The binder, a nanobody, covered a surface formed mainly by β-strands on a polymer-forming cytoskeletal protein from Comamonas thiooxydans. This surface mixed charged and polar side chains with exposed hydrophobic ones and extended into neighbouring loops.

Target sequence: MSLKLISRDLLTRPSTKLGRETEFQGEYKTTKKDAGIAVAGKVGANFILGEGSVFYLEASGEAQKCRVEAEIVVIAGHFAGHIVCRTLEILPSAKVEGEITYAEVCVQLGAKVEASHRMIG

Starting nanobody: QVQLQESGGGLVQAGGSLRLSCAASGNTVSDLTVGWYRQAPGKERELVASIYVIGLTYYADSVKGRFTISRDNAKNTVYLQMNSLKPEDTAVYYCAALDGSGDYDSPSLDDAYQYWGQGTQVTVSS

A model of the two together, with the target as the first chain:
């Protein structure tokens, strides 16, 4: 039996990218299967994605007052808000605050997590 | 404006079953996160089950394996199927919902629910 981490290829799959100079507020919602979004900029928005989806907050990304619902969530930047997902990975550069809800999680050494946890599944 | 209407409560013997319904109007139920809460006399309101927009579900430990939350998009309704009911399940049951438009700066998603029904009584006798 071996541990399986989220494939790094999944981090390049998102076709929607909010670049480093982007600031976005509002709501991003899609039911398209396997949708993905990568965020390198500053966001204060709710991201509600569908089945097979990926939300990736890059190391430069800052997400505050955000609600994220996605199948897979990977955090390398600073996230404050609410996450609901099946699979959560928190990378060494990450800072995560708020509430995180997941079926499975990996928190890598170096990550700073100040969040309440709820397990689903 | 989203409005929620619960139904299906009643009196049932221990070991029995009930199905609660939460009919939504003003928004498509598939665009809502919907939770069932319950409150017994003299107790604080507690989350029983949730269904998220992405279709994932949460259950409180006290109801896991006995209760099932589901949604029927054609009827714009969320259900709570309650099996193997126990006297301690006696409470007023409320459905609550949130959409993607709210401000989520509270410490818990449970505090972010925007729309609430009026409640339906469930009484489980021994």
């Amino acid at each position: 039996m071996s541990l399986k981490l989220i494939s790094r290829d999944l981090l390049t799959r998102p076709s929607t990218k909010l670049g480093r100079e982007t600031e976005f507020q509002g709501e991003y919602k899609t039911t398209k299967k396997d949708a993905g979004i990568a965020v390198a900029g500053k966001v204060g928005a709710n991201f509600i994605l569908g089945e097979g989806s990926v939300f990736y907050l890059e190391a430069s990304g800052e997400a505050q007052k955000c609600r994220v619902e996605a199948e897979i969530v990977v955090i390398a930047g600073h996230f404050a808000g609410h996450i609901v997902c099946r699979t959560l990975e928190i990378l060494p550069s990450a800072k995560v605050e708020g509430e995180i809800t997941y079926a499975e999680v990996c928190v890598q050494l170096g990550a700073k997590v100040e969040a309440s946890h709820r397990m689903i599944g | 404006q989203v409005q929620l209407q619960e139904s299906g409560g009643g009196l049932v013997q221990a070991g029995g079953s009930l199905r609660l319904s939460c009919a939504a109007s003003g928004n498509t139920v598939s665009d809502l996160t919907v939770g069932w809460y319950r409150q017994a006399p003299g107790k604080e309101r507690e989350l029983v089950a949730s269904i998220y927009v992405i279709g994932l579900t949460y259950y409180a430990d006290s109801v896991k394996g006995r209760f099932t939350i589901s949604r029927d998009n054609a009827k714009n309704t969320v259900y709570l199927q309650m099996n193997s009911l126990k006297p301690e399940d006696t409470a007023v049951y409320y459905c609550a919902a949130l959409d993607g438009s709210g401000d989520y700066d509270s410490p818990s998603l449970d505090d972010a629910y925007q729309y609430w029904g009026q409640g339906t009584q469930v009484t489980v006798s021994s």

Initially, CDR2 lay against target I48, E69, V84 and I120, CDR1 reached target R67 and E69, and CDR3 ran across target N46, R67, H82, E99 and R118. Numbering is sequential along each chain rather than by an antibody scheme, and residues not marked as the target's belong to the binder. All structures and binding effects were computed, and only experiments could confirm them.

## Candidate 1: T33P

T33P left computed binding about the same as in the starting design. In CDR1, threonine had hydrogen-bonded to target R67 and E69, whereas proline, lacking a hydroxyl, only rested against the arginine. New hydrogen bonds elsewhere, including one from the I54 backbone to target E69, may have compensated. The mutation was not kept.

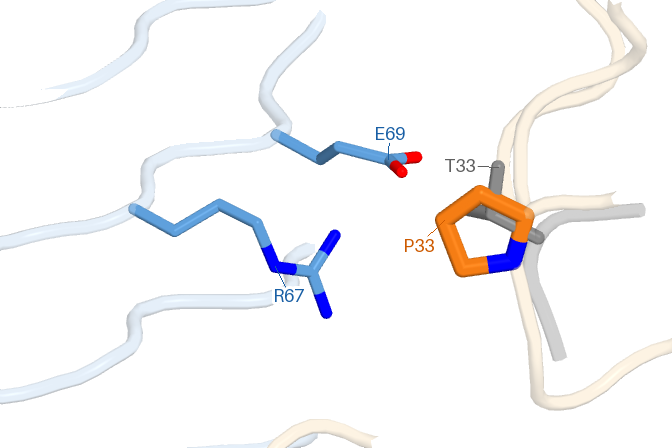
T33P beside target R67 and E69, with the old side chain in gray, the new one in orange and target residues in blue. These views use one predicted model apiece and draw its polar contacts as dashes; the text goes by what most predictions agree on, which may be fewer bonds.

## Candidate 2: L109F

L109F scored about level with the starting design and was set aside. The CDR3 leucine had contacted target H82 and made a backbone hydrogen bond to target E99. Phenylalanine instead lay against target E99 and R118, apparently an even exchange.

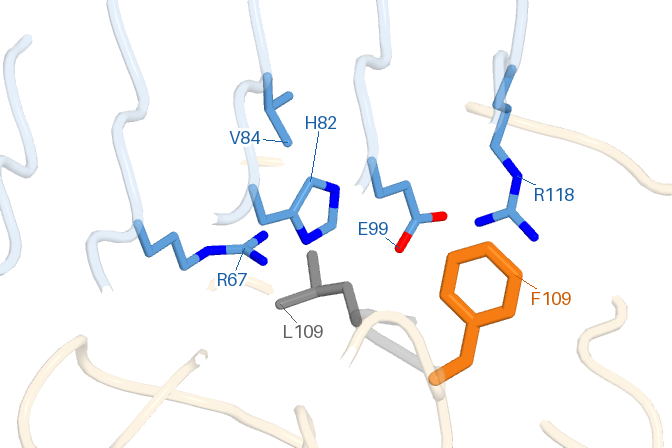
L109F with target R67, H82, V84, E99 and R118.

## Candidate 3: V53I

V53I was predicted to improve binding and was carried forward. This CDR2 position kept its contact with target I48 and its backbone hydrogen bond to target E69. New hydrogen bonds joined Y52 to target R118 and the I54 backbone to target E69, suggesting that the slightly larger aliphatic side chain seated the loop better.

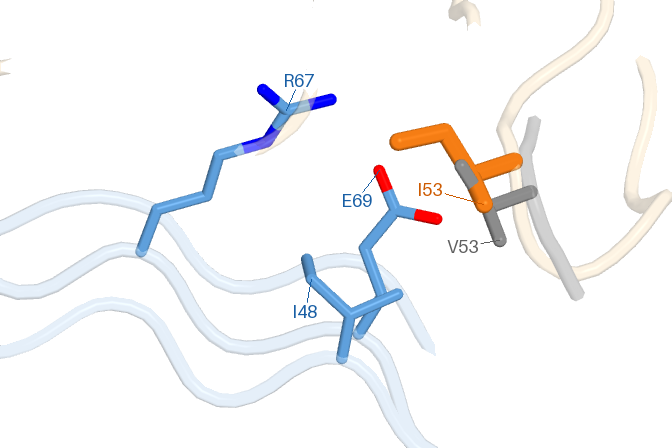
V53I with target I48, R67 and E69.

## Candidate 4: D103S

D103S made no clear difference to computed binding relative to the V53I design and was not adopted. The CDR3 aspartate had no stable partner, and serine only grazed target K65. The L109 backbone gained a hydrogen bond to target H82, while Y52 lost its bond to target R118.

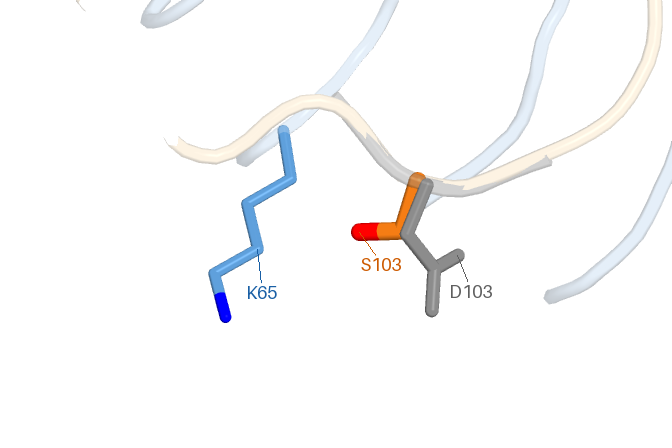
D103S beside target K65.

## Candidate 5: P107D

P107D was predicted to impair binding, so proline stayed. Its light contacts with target H82 and E99 disappeared, as did hydrogen bonds from S108 to target E99 and from the D99 backbone to target R67. The rigid ring may have mattered mainly by holding CDR3 in shape.

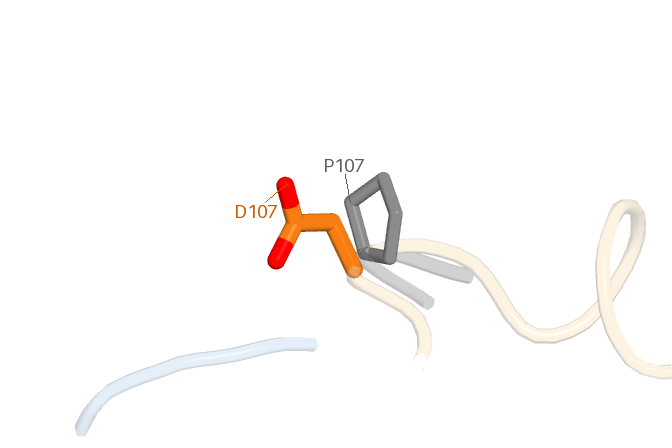
P107D, with no target residue close enough to be drawn.

## Candidate 6: D110K

With D110K, computed binding went down sharply, and the mutation was rejected. The CDR3 aspartate had formed a salt bridge with target R118, whereas lysine found no lasting contact. Charge reversal probably replaced attraction with repulsion, and nearby S108 also lost its hydrogen bond to target E99.

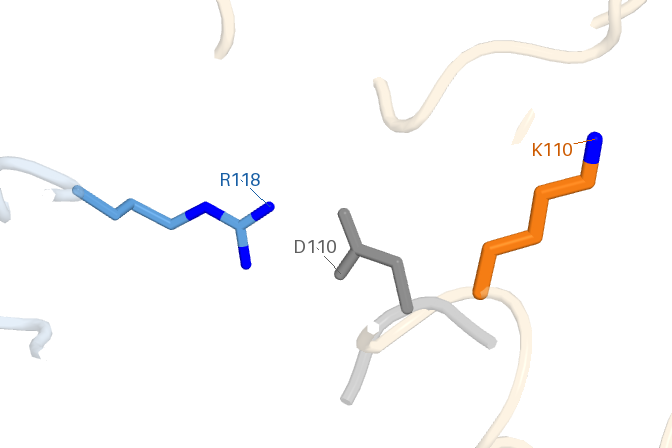
D110K beside target R118.

## Candidate 7: Y104H

Y104H scored on a par with the best design so far and was not retained. In the V53I design, this CDR3 tyrosine only brushed target K65, R67 and H82. Histidine hydrogen-bonded to target N46 and, through its backbone, to target H82. Such bonds can add little when they merely replace bonds to water.

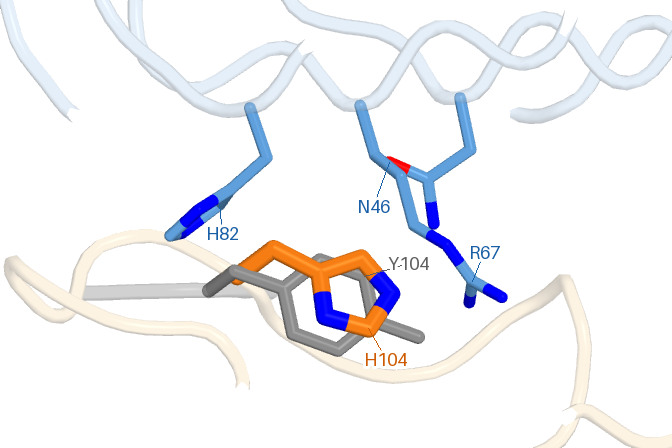
Y104H with target N46, R67 and H82.

## Candidate 8: L109F

L109F, now made alongside V53I, was predicted to destabilize the complex and was discarded. The backbone bond to target E99 survived, but side-chain contact moved from target H82 to target E99, S116, H117 and R118. Hydrogen bonds from T33 to target R67 and from Y52 to target R118 were lost. The latter had arrived with V53I, which may explain why the bulky ring was costlier here than in the starting design.

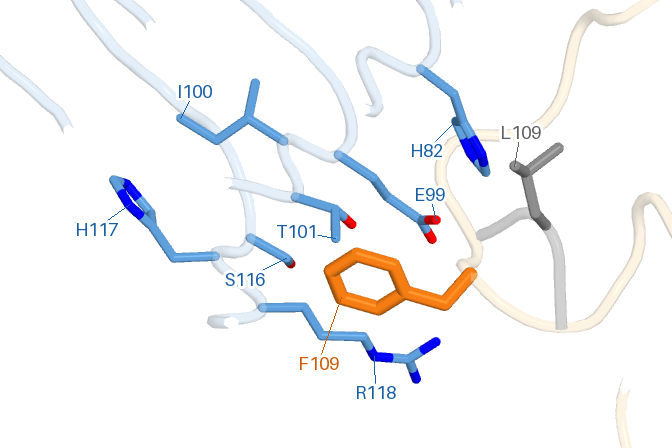
L109F with target H82, E99, I100, T101, S116, H117 and R118.

## Candidate 9: L109K

The L109K candidate was predicted to bind far worse and was dropped. Lysine gave up leucine's contact with target H82 and backbone bond to target E99, and only skimmed target E99 and R118. No salt bridge to the glutamate formed, and a positive charge may have been poorly suited to a site near an arginine.

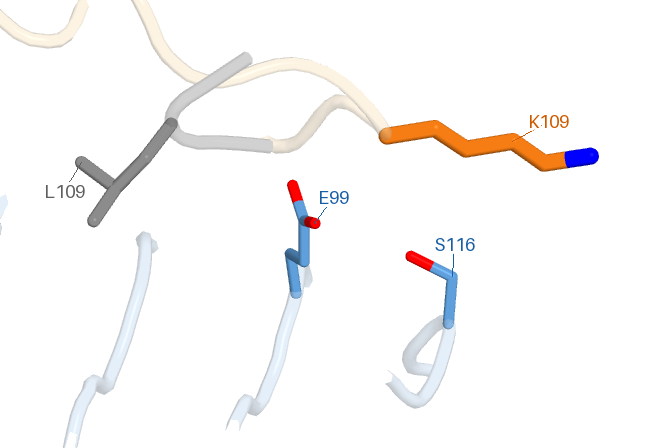
L109K with target E99 and S116, the old binder laid onto the new pose.

## Candidate 10: D31E

Computed binding was essentially unchanged by D31E, and aspartate was retained. The longer glutamate lost the CDR1 salt bridge to target K29 without finding another partner, suggesting that this charge pair contributed little.

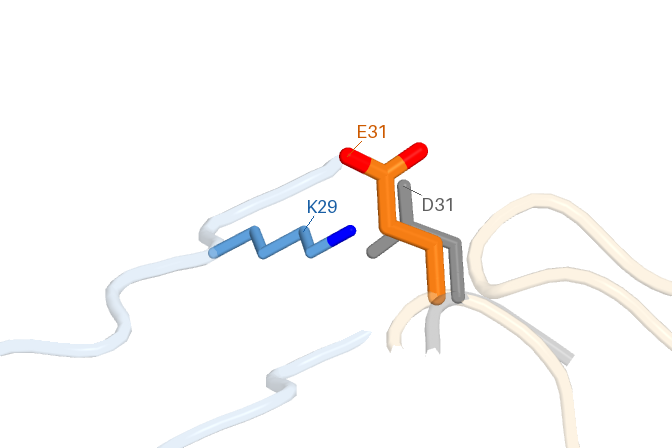
D31E beside target K29.

## Candidate 11: L98Y

L98Y scored far below the best design so far and was rejected. Both residues lay against target R67 at the base of CDR3. With tyrosine, however, T33 lost its hydrogen bond to that arginine, and I54 lost its contact with target G50 and backbone bond to target E69. The larger ring may have displaced the other loops.

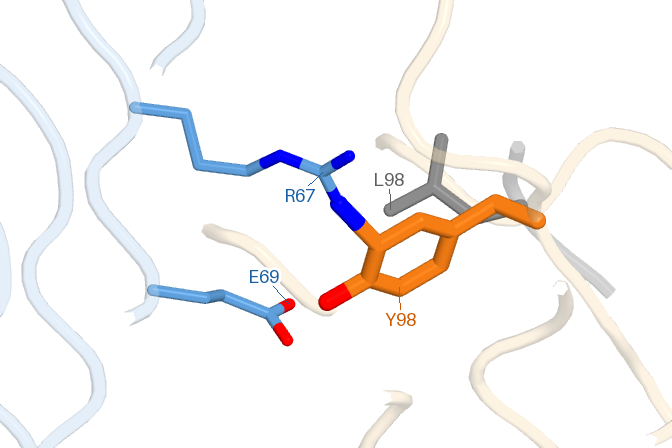
L98Y with target R67 and E69.

## Candidate 12: L109V

L109V was predicted to impair binding severely and was not kept. Valine preserved the contact with target H82 and the backbone bond to target E99, so local contacts did not explain the result. More distant links broke, including those of T33 with target R67 and I54 with target G50, perhaps because the shorter, β-branched side chain shifted the binder.

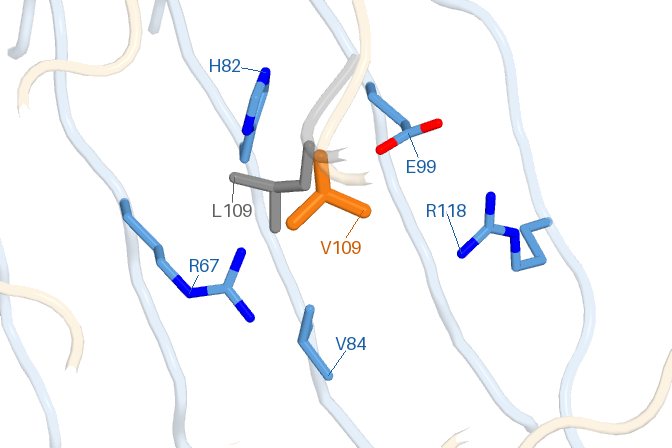
L109V with target R67, H82, V84, E99 and R118.

## Candidate 13: I54H

Computed binding went down steeply with I54H, which was discarded. The CDR2 isoleucine had nestled against target L49, G50, E69 and A70, with a backbone hydrogen bond to the glutamate. The mutant could not be placed reliably on the target, so its contacts were unknown. A polar ring plausibly fitted this site less well than an aliphatic chain.

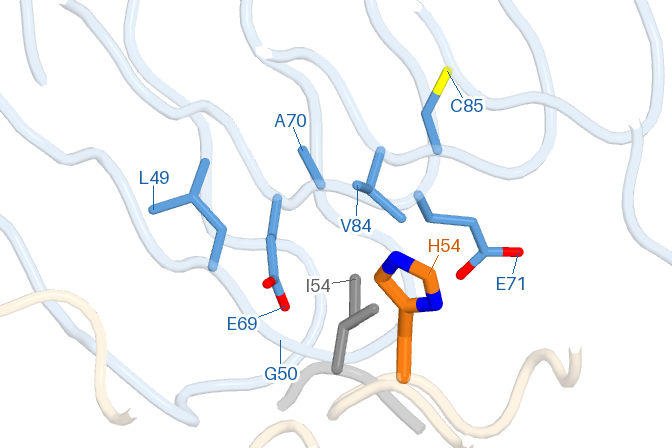
I54H with target L49, G50, E69, A70, E71, V84 and C85.

## Candidate 14: T57L

T57L scored below the best design so far, and threonine stayed. A faint contact between this CDR2 position and target I120 gave way to a hydrogen bond between its backbone and that of target G121. D31 lost its salt bridge to target K29, but that loss had been tolerated in D31E, leaving the decline unexplained.

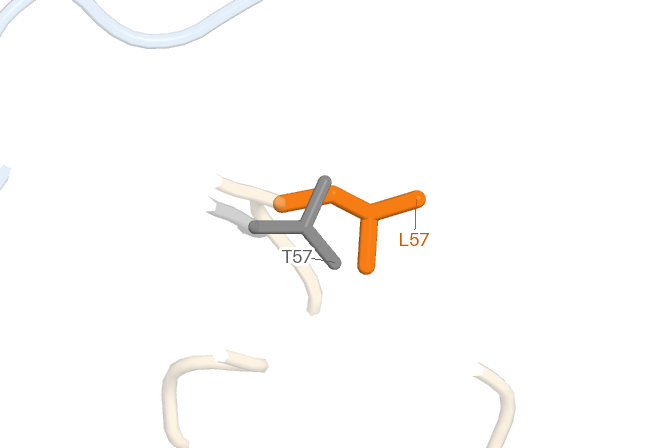
T57L, with no target residue near enough to be shown.

## Candidate 15: T33Y

T33Y was predicted to stabilize the complex and joined V53I in the best design so far. Tyrosine replaced threonine's hydrogen bonds to target R67 and E69 with glancing contacts to target R67 and R118, and L98 no longer lay against target R67. These changes did not account for the gain, although, as with T33P, the threonine's bonds appeared dispensable.

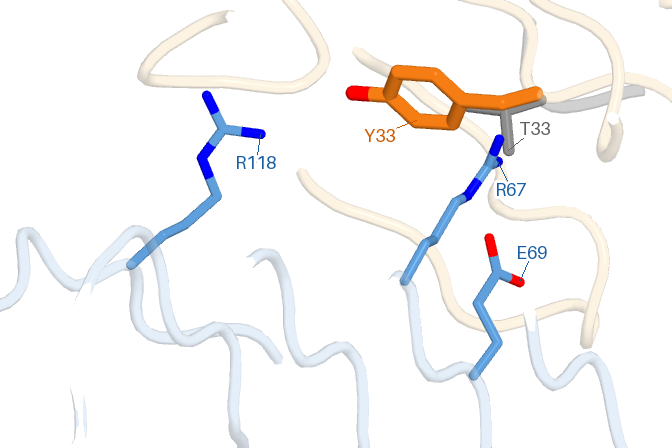
T33Y with target R67, E69 and R118.

## Candidate 16: D103S

When D103S was added to T33Y/V53I, computed binding went up, and the mutation was carried forward. Aspartate had lacked a stable contact, whereas serine made a backbone hydrogen bond to target H82. The same mutation had been neutral before T33Y, so the tyrosine may have allowed a CDR3 arrangement that suited a small, uncharged residue.

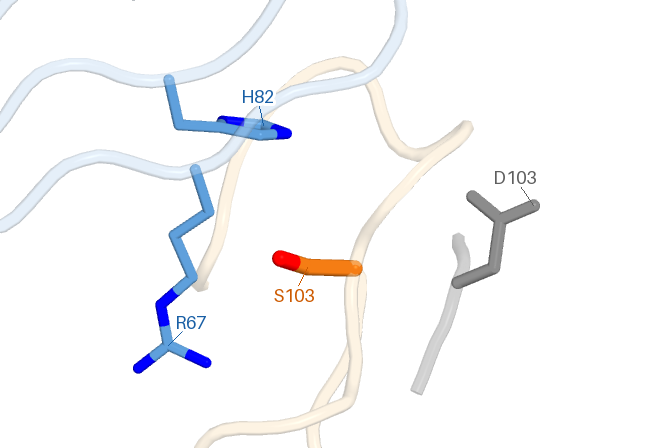
D103S with target R67 and H82, the old binder laid onto the new pose.

## Candidate 17: I54S

The I54S candidate was predicted to bind much worse than T33Y/V53I/D103S and was rejected. Serine kept the backbone bond to target E69 and added one from its hydroxyl, but lost isoleucine's contacts with target L49, G50 and A70. Together with I54H, this suggested a need for aliphatic bulk that hydrogen bonding could not replace.

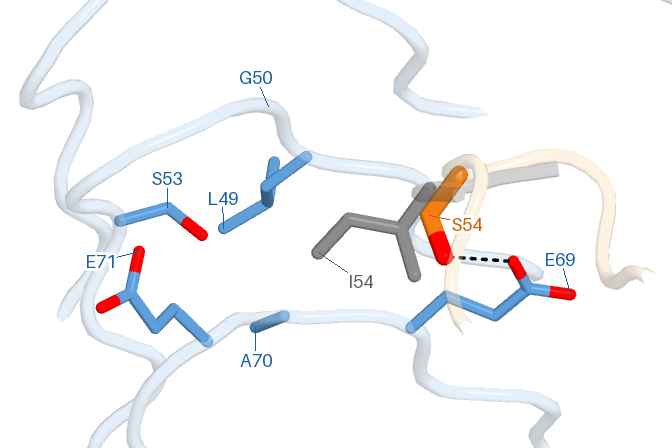
I54S with target L49, G50, S53, E69, A70 and E71.

## Candidate 18: L109I

L109I was predicted to destabilize the complex greatly, so leucine remained. Isoleucine kept the contact with target R67 and the backbone bond to target E99 but lost contact with target H82, and the D99 backbone lost its bond to target R67. Because the two residues are isomers, the result pointed to shape, with β-branching a likely liability shared with valine.

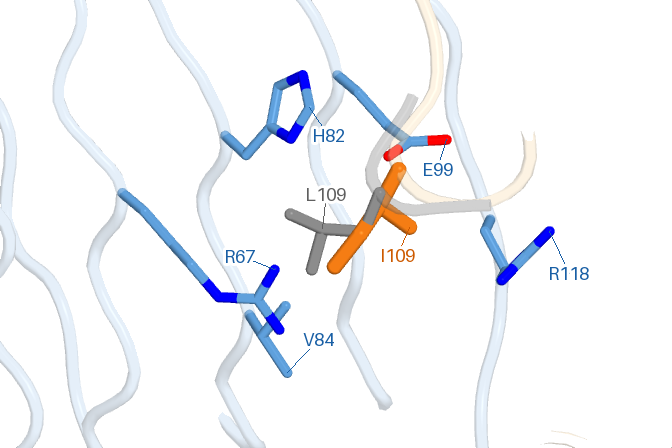
L109I with target R67, H82, V84, E99 and R118.

## What the predictions favored

The best design overall was T33Y/V53I/D103S, which had a confidently modelled interface and was predicted to bind far better than the starting nanobody.

Final nanobody: QVQLQESGGGLVQAGGSLRLSCAASGNTVSDLYVGWYRQAPGKERELVASIYIIGLTYYADSVKGRFTISRDNAKNTVYLQMNSLKPEDTAVYYCAALDGSGSYDSPSLDDAYQYWGQGTQVTVSS

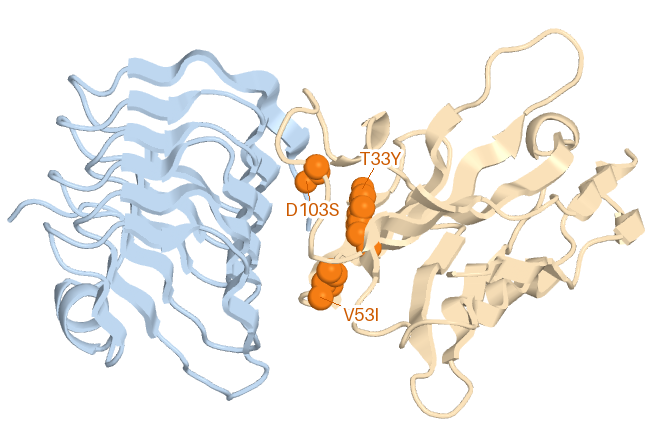
The whole final complex, with the target in pale blue, the binder in pale orange and the T33Y/V53I/D103S side chains as orange spheres.

In CDR2, the predictions favored aliphatic side chains: I53 against target I48, and I54 against target L49, G50, E69 and A70, both with backbone bonds to target E69. Y52, L56 and Y58 covered the adjoining surface around target V84, R118 and I120, but were not varied.

In CDR3, they favored leucine at 109 against target R67 and H82, a negative charge at 110 opposite target R118, proline at 107 and leucine over tyrosine at 98. The loop's backbone supplied hydrogen bonds to target N46, R67 and H82. Tyrosine was preferred at 33 in CDR1, and serine at 103 helped only once it was present. Positions 31 and 104 tolerated the replacements tried.

The predictions argued against polar residues at 54, aspartate at 107, leucine at 57 and lysine at 109 or 110. At 109, hydrophobicity alone was insufficient: phenylalanine was neutral at best, and the β-branched valine and isoleucine sharply lowered computed binding.